Interviewer: The target is the RuBisCO chaperone RbcX from Nostocales: MNLKQIAKDTAKTLQSYLTYQALRTVLAQLGETNPPLALWLHNFSAGKVQDGEKYIEELFLEKPDLALRIMTVREHIAEEIAEFLPEMVVTGIQQANMEKRRQHLERMTQVSLSHPSPESEQQQFSDPDWDNLAS

The starting nanobody, numbered sequentially along its chain, is: QVQLVESGGGLVQAGGSLRLSCAASGFTFRLSAIAWFRRAPGKEREFVAYIYDLDGSIEYTDSVKGRFTISRDHAKNTVSLQMNSLRPEDTAVYYCAKLVFIGGRTYKYWGQGTRVTVSA

Co-folded model of the target and the binder:
């Protein structure tokens, strides 16, 4: 397994996701001030955000000022999360693994554990806008 | 907690000028803007102007372009709205707002408003 290649692929995937988040931010801003342009940007972006760099290139040809704005926003988001993102990923995996191990033990012993809610074990992060814009 | 305090409203004759000021305090978040909204009698709040914190972008609603100027004074931590060539239809309660943009959602924090009356 090439850990350096895994890190590069992870970074590229994150860059595309942050480009998508920057797009969402700019859409929210334009929704407040220029709804026709927000609609244009939403329609232009549909199905294109899965490759953030290609998306930025295509947007730059049509609306350079919007492309520059998205680039500025995504850079800022990356800077703001850089301090805590590595810890959140590692801790998140460790906590999820601990919960999966706890669930496995519970099934093996058939013990009804007193805990807050089954919903906490089924929490999911879902982003319907990502699915629409990235497809 | 975010606190917003407006000042500078009043009664002015058509063609006159007023300068509104907004003192903003509380948390800082660069994906935010300070905005002015207004509510005329019997109408809903409408966007007037904003200044975006991250890159300093400024936008105005069409009806105020060329007459109103939004600006930021970093030393005083205030945002101002210079309103020139005022018209009776500019009569409204003007609200300072902080807009925070997270994950495609907009969170709005409002001041209490300052009344502007423009007499014919």
């Amino acid at each position: 397994m090439n850990l350096k290649q895994i890190a590069k692929d992870t970074a590229k995937t994150l860059q595309s996701y942050l480009t998508y988040q920057a797009l969402r931010t700019v859409l929210a801003q334009l929704g407040e001030t220029n709804p026709p342009l927000a609609l244009w940007l939403h329609n232009f972006s549909a199905g294109k955000v899965q490759d953030g760099e290609k998306y930025i290139e295509e947007l730059f040809l049509e609306k350079p000022d919007l492309a520059l704005r998205i680039m500025t926003v995504r850079e800022h988001i990356a800077e703001e999360i850089a301090e805590f993102l590595p810890e959140m990923v590692v801790t998140g995996i460790q906590q999820a693994n601990m919960e999966k191990r706890r669930q496995h033990l519970e099934r093996m012993t058939q013990v009804s554990l007193s805990h807050p809610s089954p919903e906490s074990e089924q929490q999911q992060f879902s982003d319907p806008d990502w699915d629409n814009l990235a497809s | 907690q975010v606190q917003l305090v407006e000042s500078g409203g009043g009664l002015v004759q058509a063609g006159g000028s007023l300068r509104l000021s907004c003192a903003a305090s509380g948390f800082t978040f660069r994906l935010s803007a300070i905005a002015w909204f207004r509510r005329a009698p019997g109408k809903e709040r409408e966007f007037v102007a904003y200044i975006y914190d991250l890159d300093g972008s400024i936008e105005y609603t069409d009806s105020v372009k060329g007459r109103f100027t939004i600006s930021r004074d970093h030393a005083k931590n205030t945002v101002s709205l210079q309103m020139n060539s005022l018209r009776p239809e500019d009569t409204a309660v003007y609200y300072c707002a902080k807009l925070v943009f997270i994950g495609g959602r907009t969170y709005k924090y409002w001041g209490q408003g300052t009344r502007v009356t423009v007499s014919a």

Designer: All structures and binding effects here are computed, and only experiments could confirm them.

Interviewer: What does Y52E/F101I do to the nanobody?

Designer: Computed binding goes down sharply. Binder Tyr52 hydrogen-bonds to target Gln29, while binder Phe101 rests against target Ala28 and Gln29. The candidate cannot be placed reliably, so its contacts are unknown, but losing both rings probably strips away useful packing.

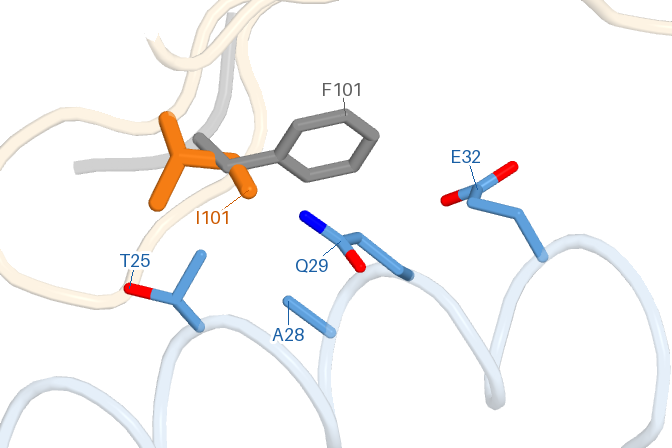
F101I overlaid on the template's pose, with the old side chain gray, the new one orange, and target Ala28, Gln29 and their neighbours blue. Dashes in these pictures mark polar contacts in a single prediction; only those that persist from model to model count as bonds in the text.

Interviewer: And Y52G/F101I/G103S?

Designer: It is predicted to bind far more weakly, with no dependable pose. The same rings go, and serine may constrain binder Gly103's backbone, which hydrogen-bonds to target Arg24.

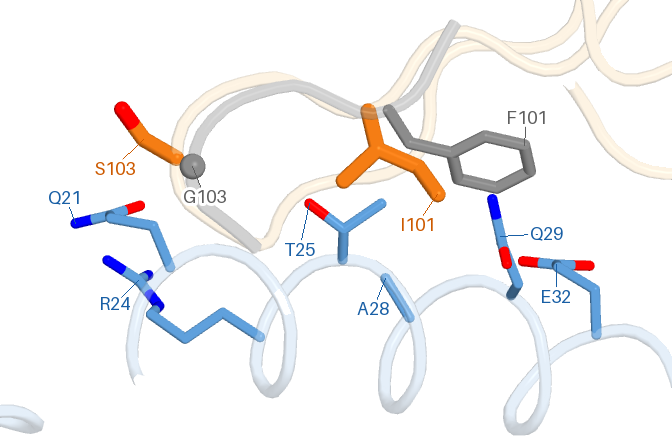
F101I and G103S near target Arg24, Ala28 and Gln29.

Interviewer: What about Y50N/Y52D/G104D?

Designer: That is expected to hurt badly. Binder Tyr50 touches target Thr33 and hydrogen-bonds to target Arg69. The new contacts are uncertain, but short polar side chains probably cannot match either tyrosine's reach.

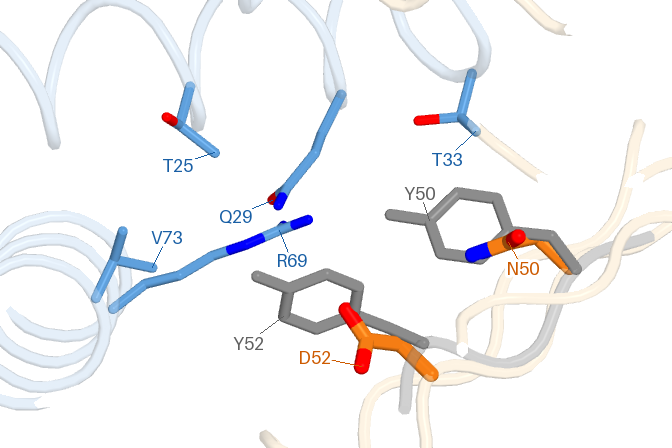
Y50N and Y52D on the template's pose, with target Gln29, Thr33 and Arg69.

Interviewer: How does I34M/I58T/I102R fare?

Designer: Computed binding falls steeply, and no clear pose emerges. None of the replaced residues touches the target consistently, so contacts don't explain this.

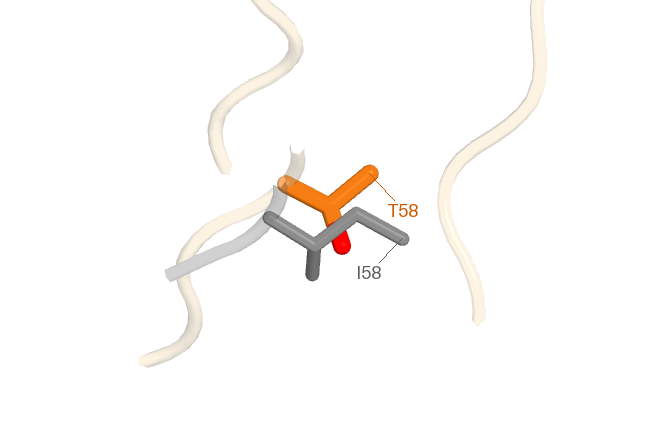
I58T, with no target residue close enough to draw.

Interviewer: And Y52F/D53A?

Designer: This candidate is predicted to bind more tightly and becomes the template. Binder Phe52 gives up tyrosine's hydrogen bond to target Gln29 but still lies against it, and now also meets target Val73. A wholly nonpolar ring may suit that valine better. Binder position 53 makes no lasting contact before or after, though removing its charge could also contribute.

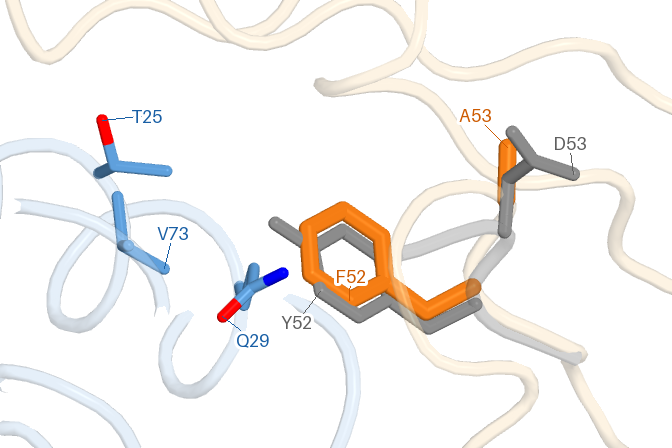
Y52F and D53A with target Thr25, Gln29 and Val73.

Interviewer: From that template, what does I58T/I102L/G103R do?

Designer: It is predicted to be strongly deleterious, leaving the placement unresolved. Of these binder residues, only Gly103 has a steady contact, its backbone bond to target Arg24. Arginine there could restrict the loop or repel that positive partner.

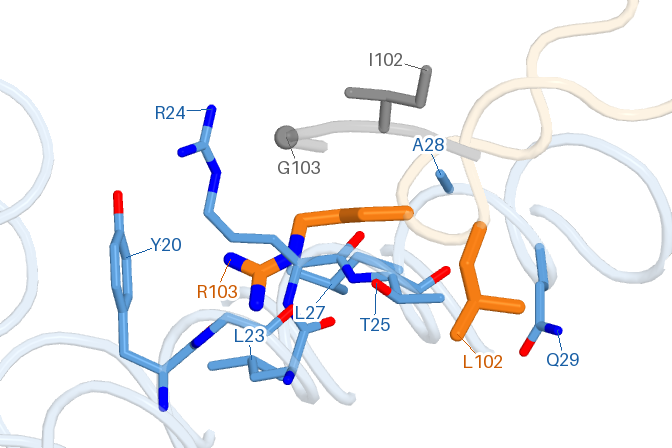
G103R and I102L on the template's pose, near target Arg24 and Ala28.

Interviewer: What about L54I/I58T/Y107S?

Designer: Computed binding drops a long way, without a trustworthy pose. Binder Leu54 sits against target Val73 and His76, where isoleucine's earlier branching may fit poorly. The other positions lack steady contacts, although I58T recurs in losing candidates.

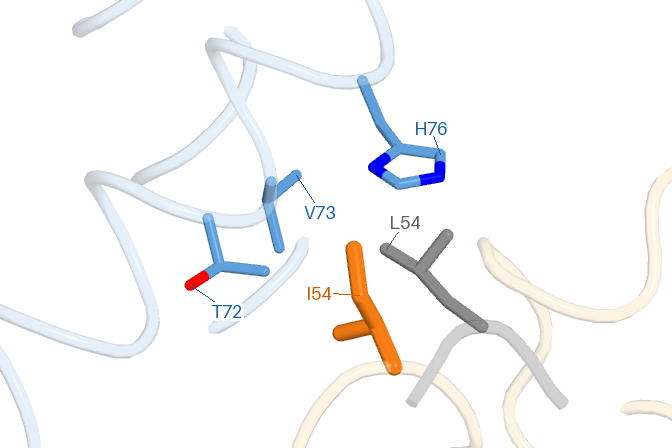
L54I beside target Thr72, Val73 and His76.

Interviewer: And L31Y/G103Y/R105W?

Designer: It is expected to hurt greatly. Binder Leu31 touches target His76, and binder Gly103 lies by target Arg24. Bulky rings may crowd those spots, though there is no reliable structure to check.

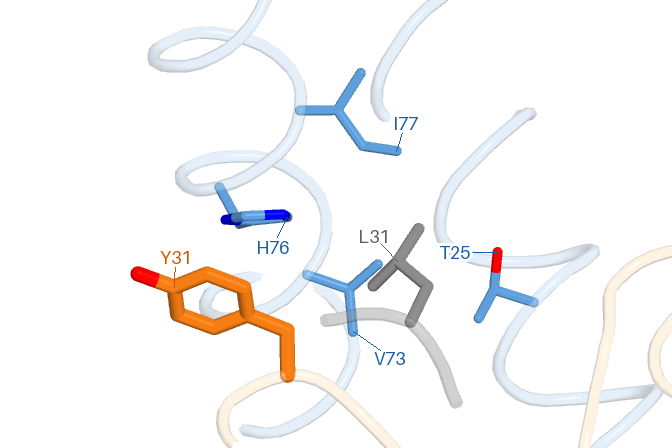
L31Y on the template's pose, by target Val73, His76 and Ile77.

Interviewer: What happens with F52H/K108L?

Designer: The candidate is predicted to bind much more weakly, and its position is unclear. Leucine cannot keep binder Lys108's salt bridge to target Glu32, while histidine brings polarity to the ring facing target Val73. Either could be responsible.

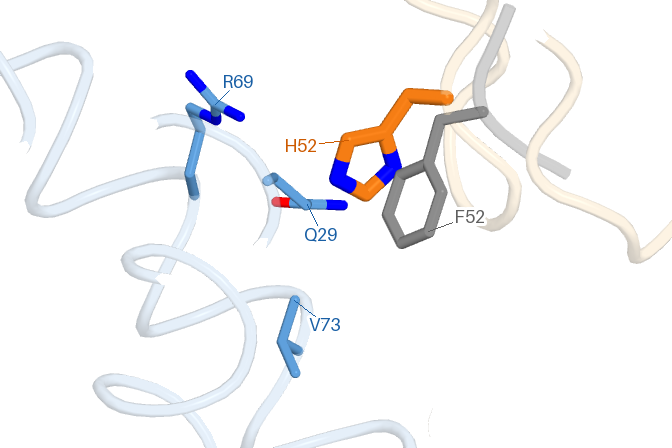
F52H on the template's pose, with target Gln29, Arg69 and Val73.

Interviewer: And R30Y/F52T/F101Y?

Designer: Computed binding goes far down, with no settled arrangement. The edits disturb binder residues touching target His76, Val73, Gln29 and Ala28. Threonine probably covers too little of what Phe52 covers, but its effect isn't isolated.

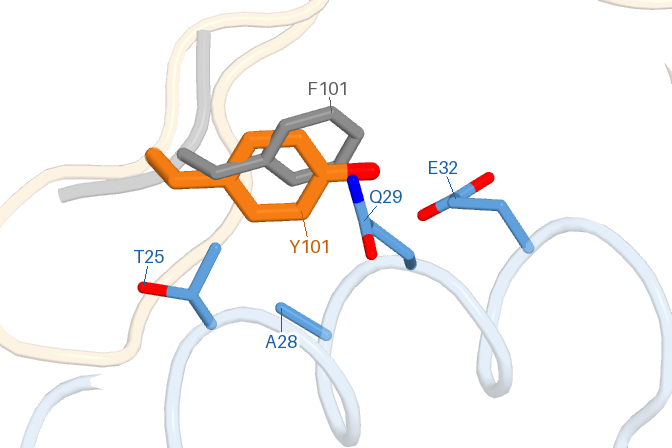
F101Y on the template's pose, near target Ala28 and Gln29.

Interviewer: How about F101S/G104Q?

Designer: That pair is predicted to be highly deleterious and gives no credible pose. Serine likely forfeits binder Phe101's packing against target Ala28 and Gln29. Binder Gly104 only grazes the target, but its flexibility may matter.

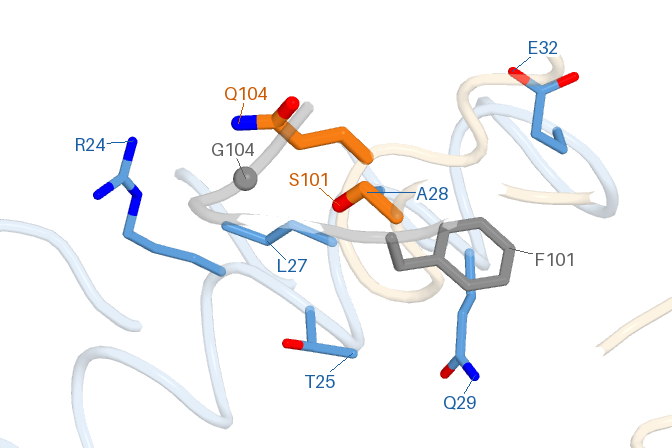
F101S and G104Q on the template's pose, with target Arg24, Ala28 and Gln29.

Interviewer: And L54I/D55K/E59D?

Designer: It is expected to hurt severely, and the new contacts can't be read. Binder Glu59 touches target Thr33 and forms a salt bridge with target Arg69, which the shorter aspartate may not reach. The candidate also repeats L54I and reverses a charge near target Thr72.

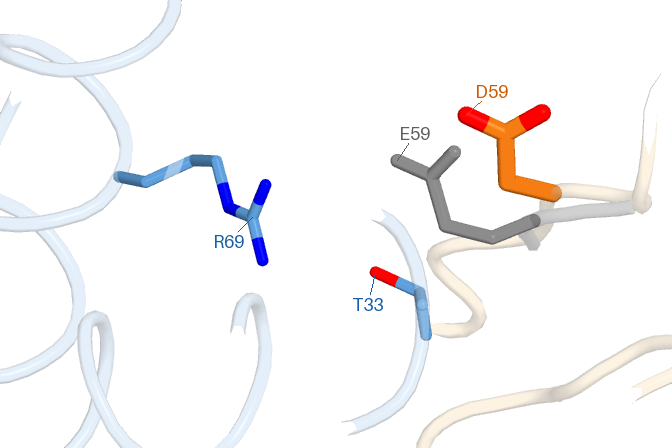
E59D on the template's pose, beside target Thr33 and Arg69.

Interviewer: What does F52V/D55E/F101E do?

Designer: Computed binding plunges, and the placement is uncertain. Both binder rings around target Gln29 disappear, and burying glutamate where phenylalanine sits would probably be costly.

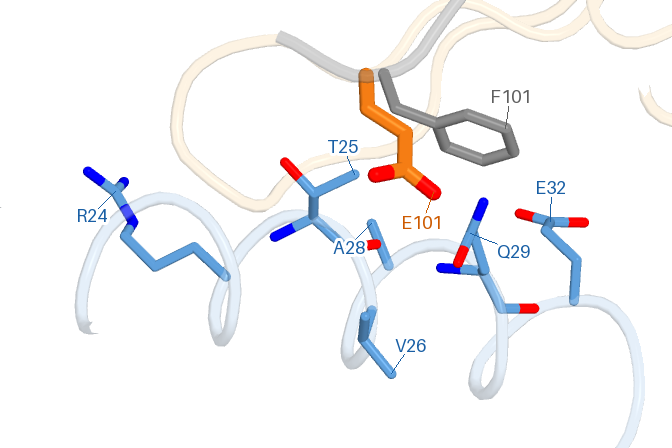
F101E on the template's pose, near target Ala28, Gln29 and Glu32.

Interviewer: And R30I/Y50P?

Designer: It is predicted to bind far more weakly, with no convincing fit. In the template, binder Arg30 leans on target His76 and binder Tyr50 on target Thr33. Proline removes a ring and may distort the underlying strand.

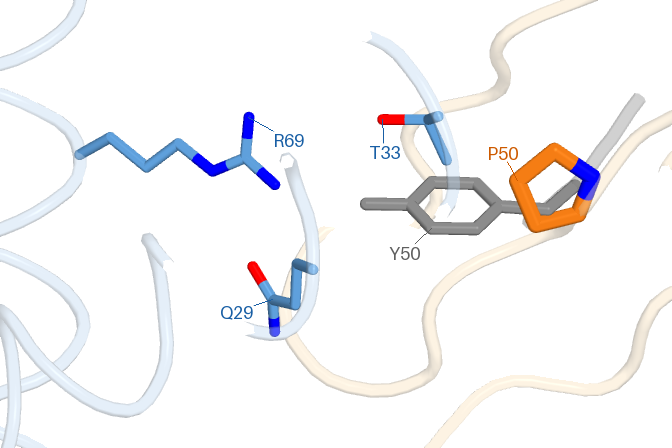
Y50P with target Gln29, Thr33 and Arg69.

Interviewer: What about L31N/F52T/L54R?

Designer: The combination is predicted to be very deleterious. Its contacts are undetermined, but making these three side chains polar plausibly undoes the hydrophobic cover over target Val73 and His76.

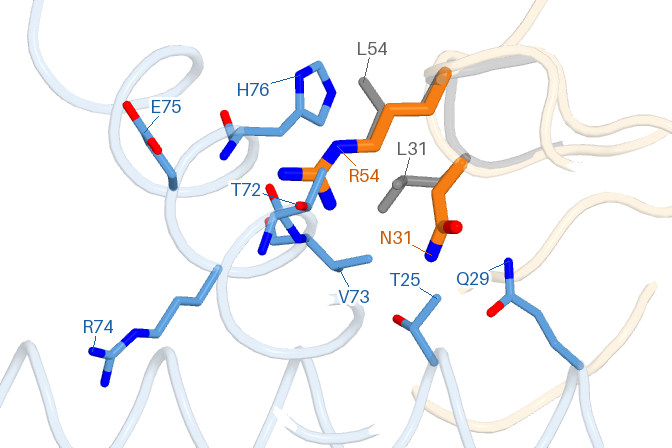
L31N and L54R on the template's pose, by target Thr72, Val73 and His76.

Interviewer: And Y50F/F52W/G104D?

Designer: Computed binding goes down heavily, without a secure pose, even though both ring positions stay aromatic. Tryptophan may be too large beside target Gln29 and Val73. Losing binder Tyr50's hydroxyl or Gly104's flexibility could matter too.

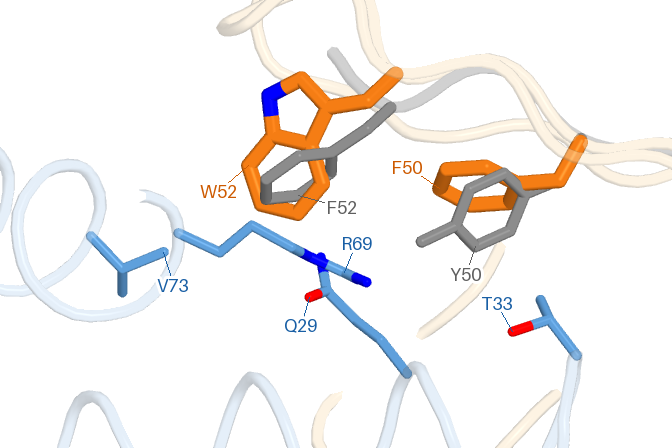
F52W and Y50F on the template's pose, with target Gln29, Thr33, Arg69 and Val73.

Interviewer: How does R30K/G104R fare?

Designer: It is expected to hurt a great deal, and the candidate has no well-defined placement. Lysine keeps the charge beside target His76, which casts some suspicion on replacing binder Gly104, though the edits aren't separated.

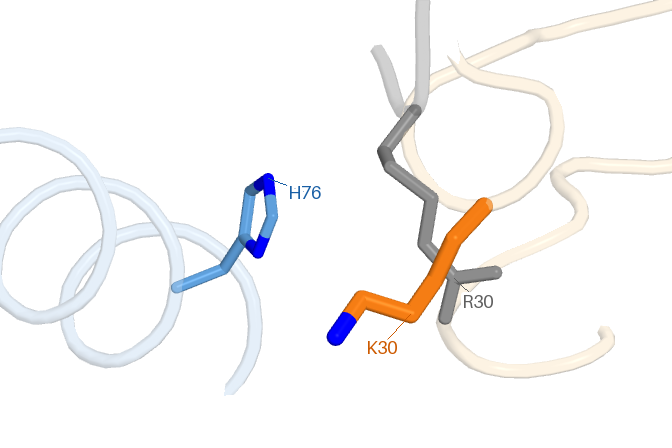
R30K beside target His76.

Interviewer: And F29S/A33L/I34M?

Designer: Computed binding goes up, making this the template. Binder Ala33 has no steady contact, whereas Leu33 reaches target Gln29, perhaps filling a gap. Binder positions 29 and 34 make no lasting contact either way, but could reshape the loop, so the credit stays with the set. Elsewhere, binder Leu31 gains contact with target Val73. Target Arg69 loses its salt bridge to binder Glu59, but gains packing from binder Phe52 and a hydrogen bond from binder Ser57.

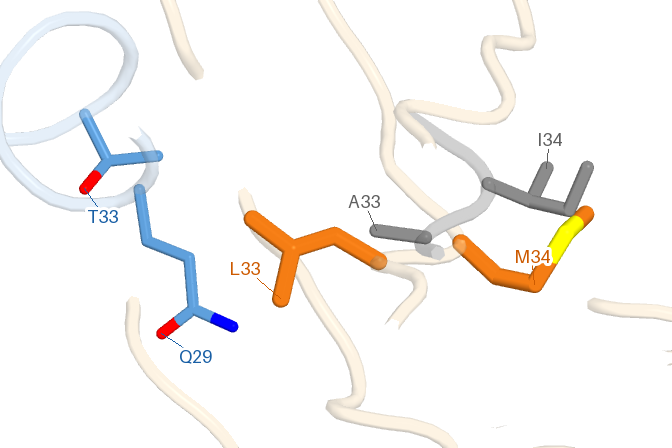
A33L and I34M with target Gln29 and Thr33.

Interviewer: Which design is best overall?

Designer: That one, carrying F29S/A33L/I34M/Y52F/D53A. It is predicted to bind far more tightly than the start, with moderate confidence in its modelled interface. Its sequence is: QVQLVESGGGLVQAGGSLRLSCAASGFTSRLSLMAWFRRAPGKEREFVAYIFALDGSIEYTDSVKGRFTISRDHAKNTVSLQMNSLRPEDTAVYYCAKLVFIGGRTYKYWGQGTRVTVSA

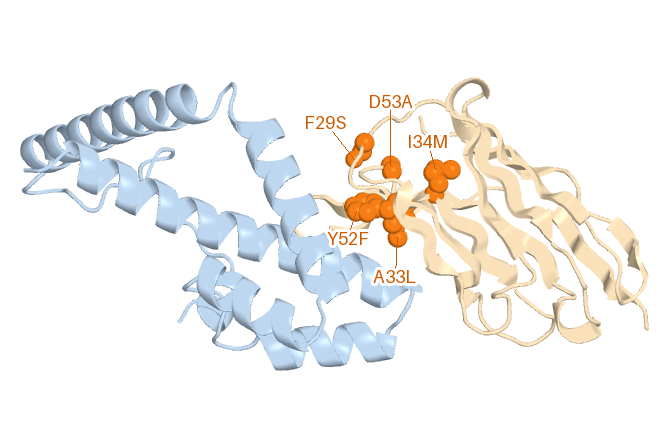
The final complex, with the target pale blue, the binder pale orange and side chains that differ from the start as orange spheres.

Interviewer: What does this target want from a binder?

Designer: The predictions favor leucines and aromatic rings spread over its helices. Binder Leu33, Phe52 and Phe101 surround target Gln29. Binder Leu31 and Leu54 cover target Val73 and His76, with binder Arg30 also against that histidine, while binder Phe47 and Tyr50 meet target Thr33. The charged sites take polar partners: binder Tyr50 and Ser57 hydrogen-bond to target Arg69, and binder Lys108 pairs with target Glu32, which binder Leu99 also touches.

The predictions disfavor candidates with small, charged or oversized residues at binder position 52, and those replacing binder Tyr50, Leu54, Phe101, Gly103 or Gly104. Since every candidate combines edits, each preference remains an inference.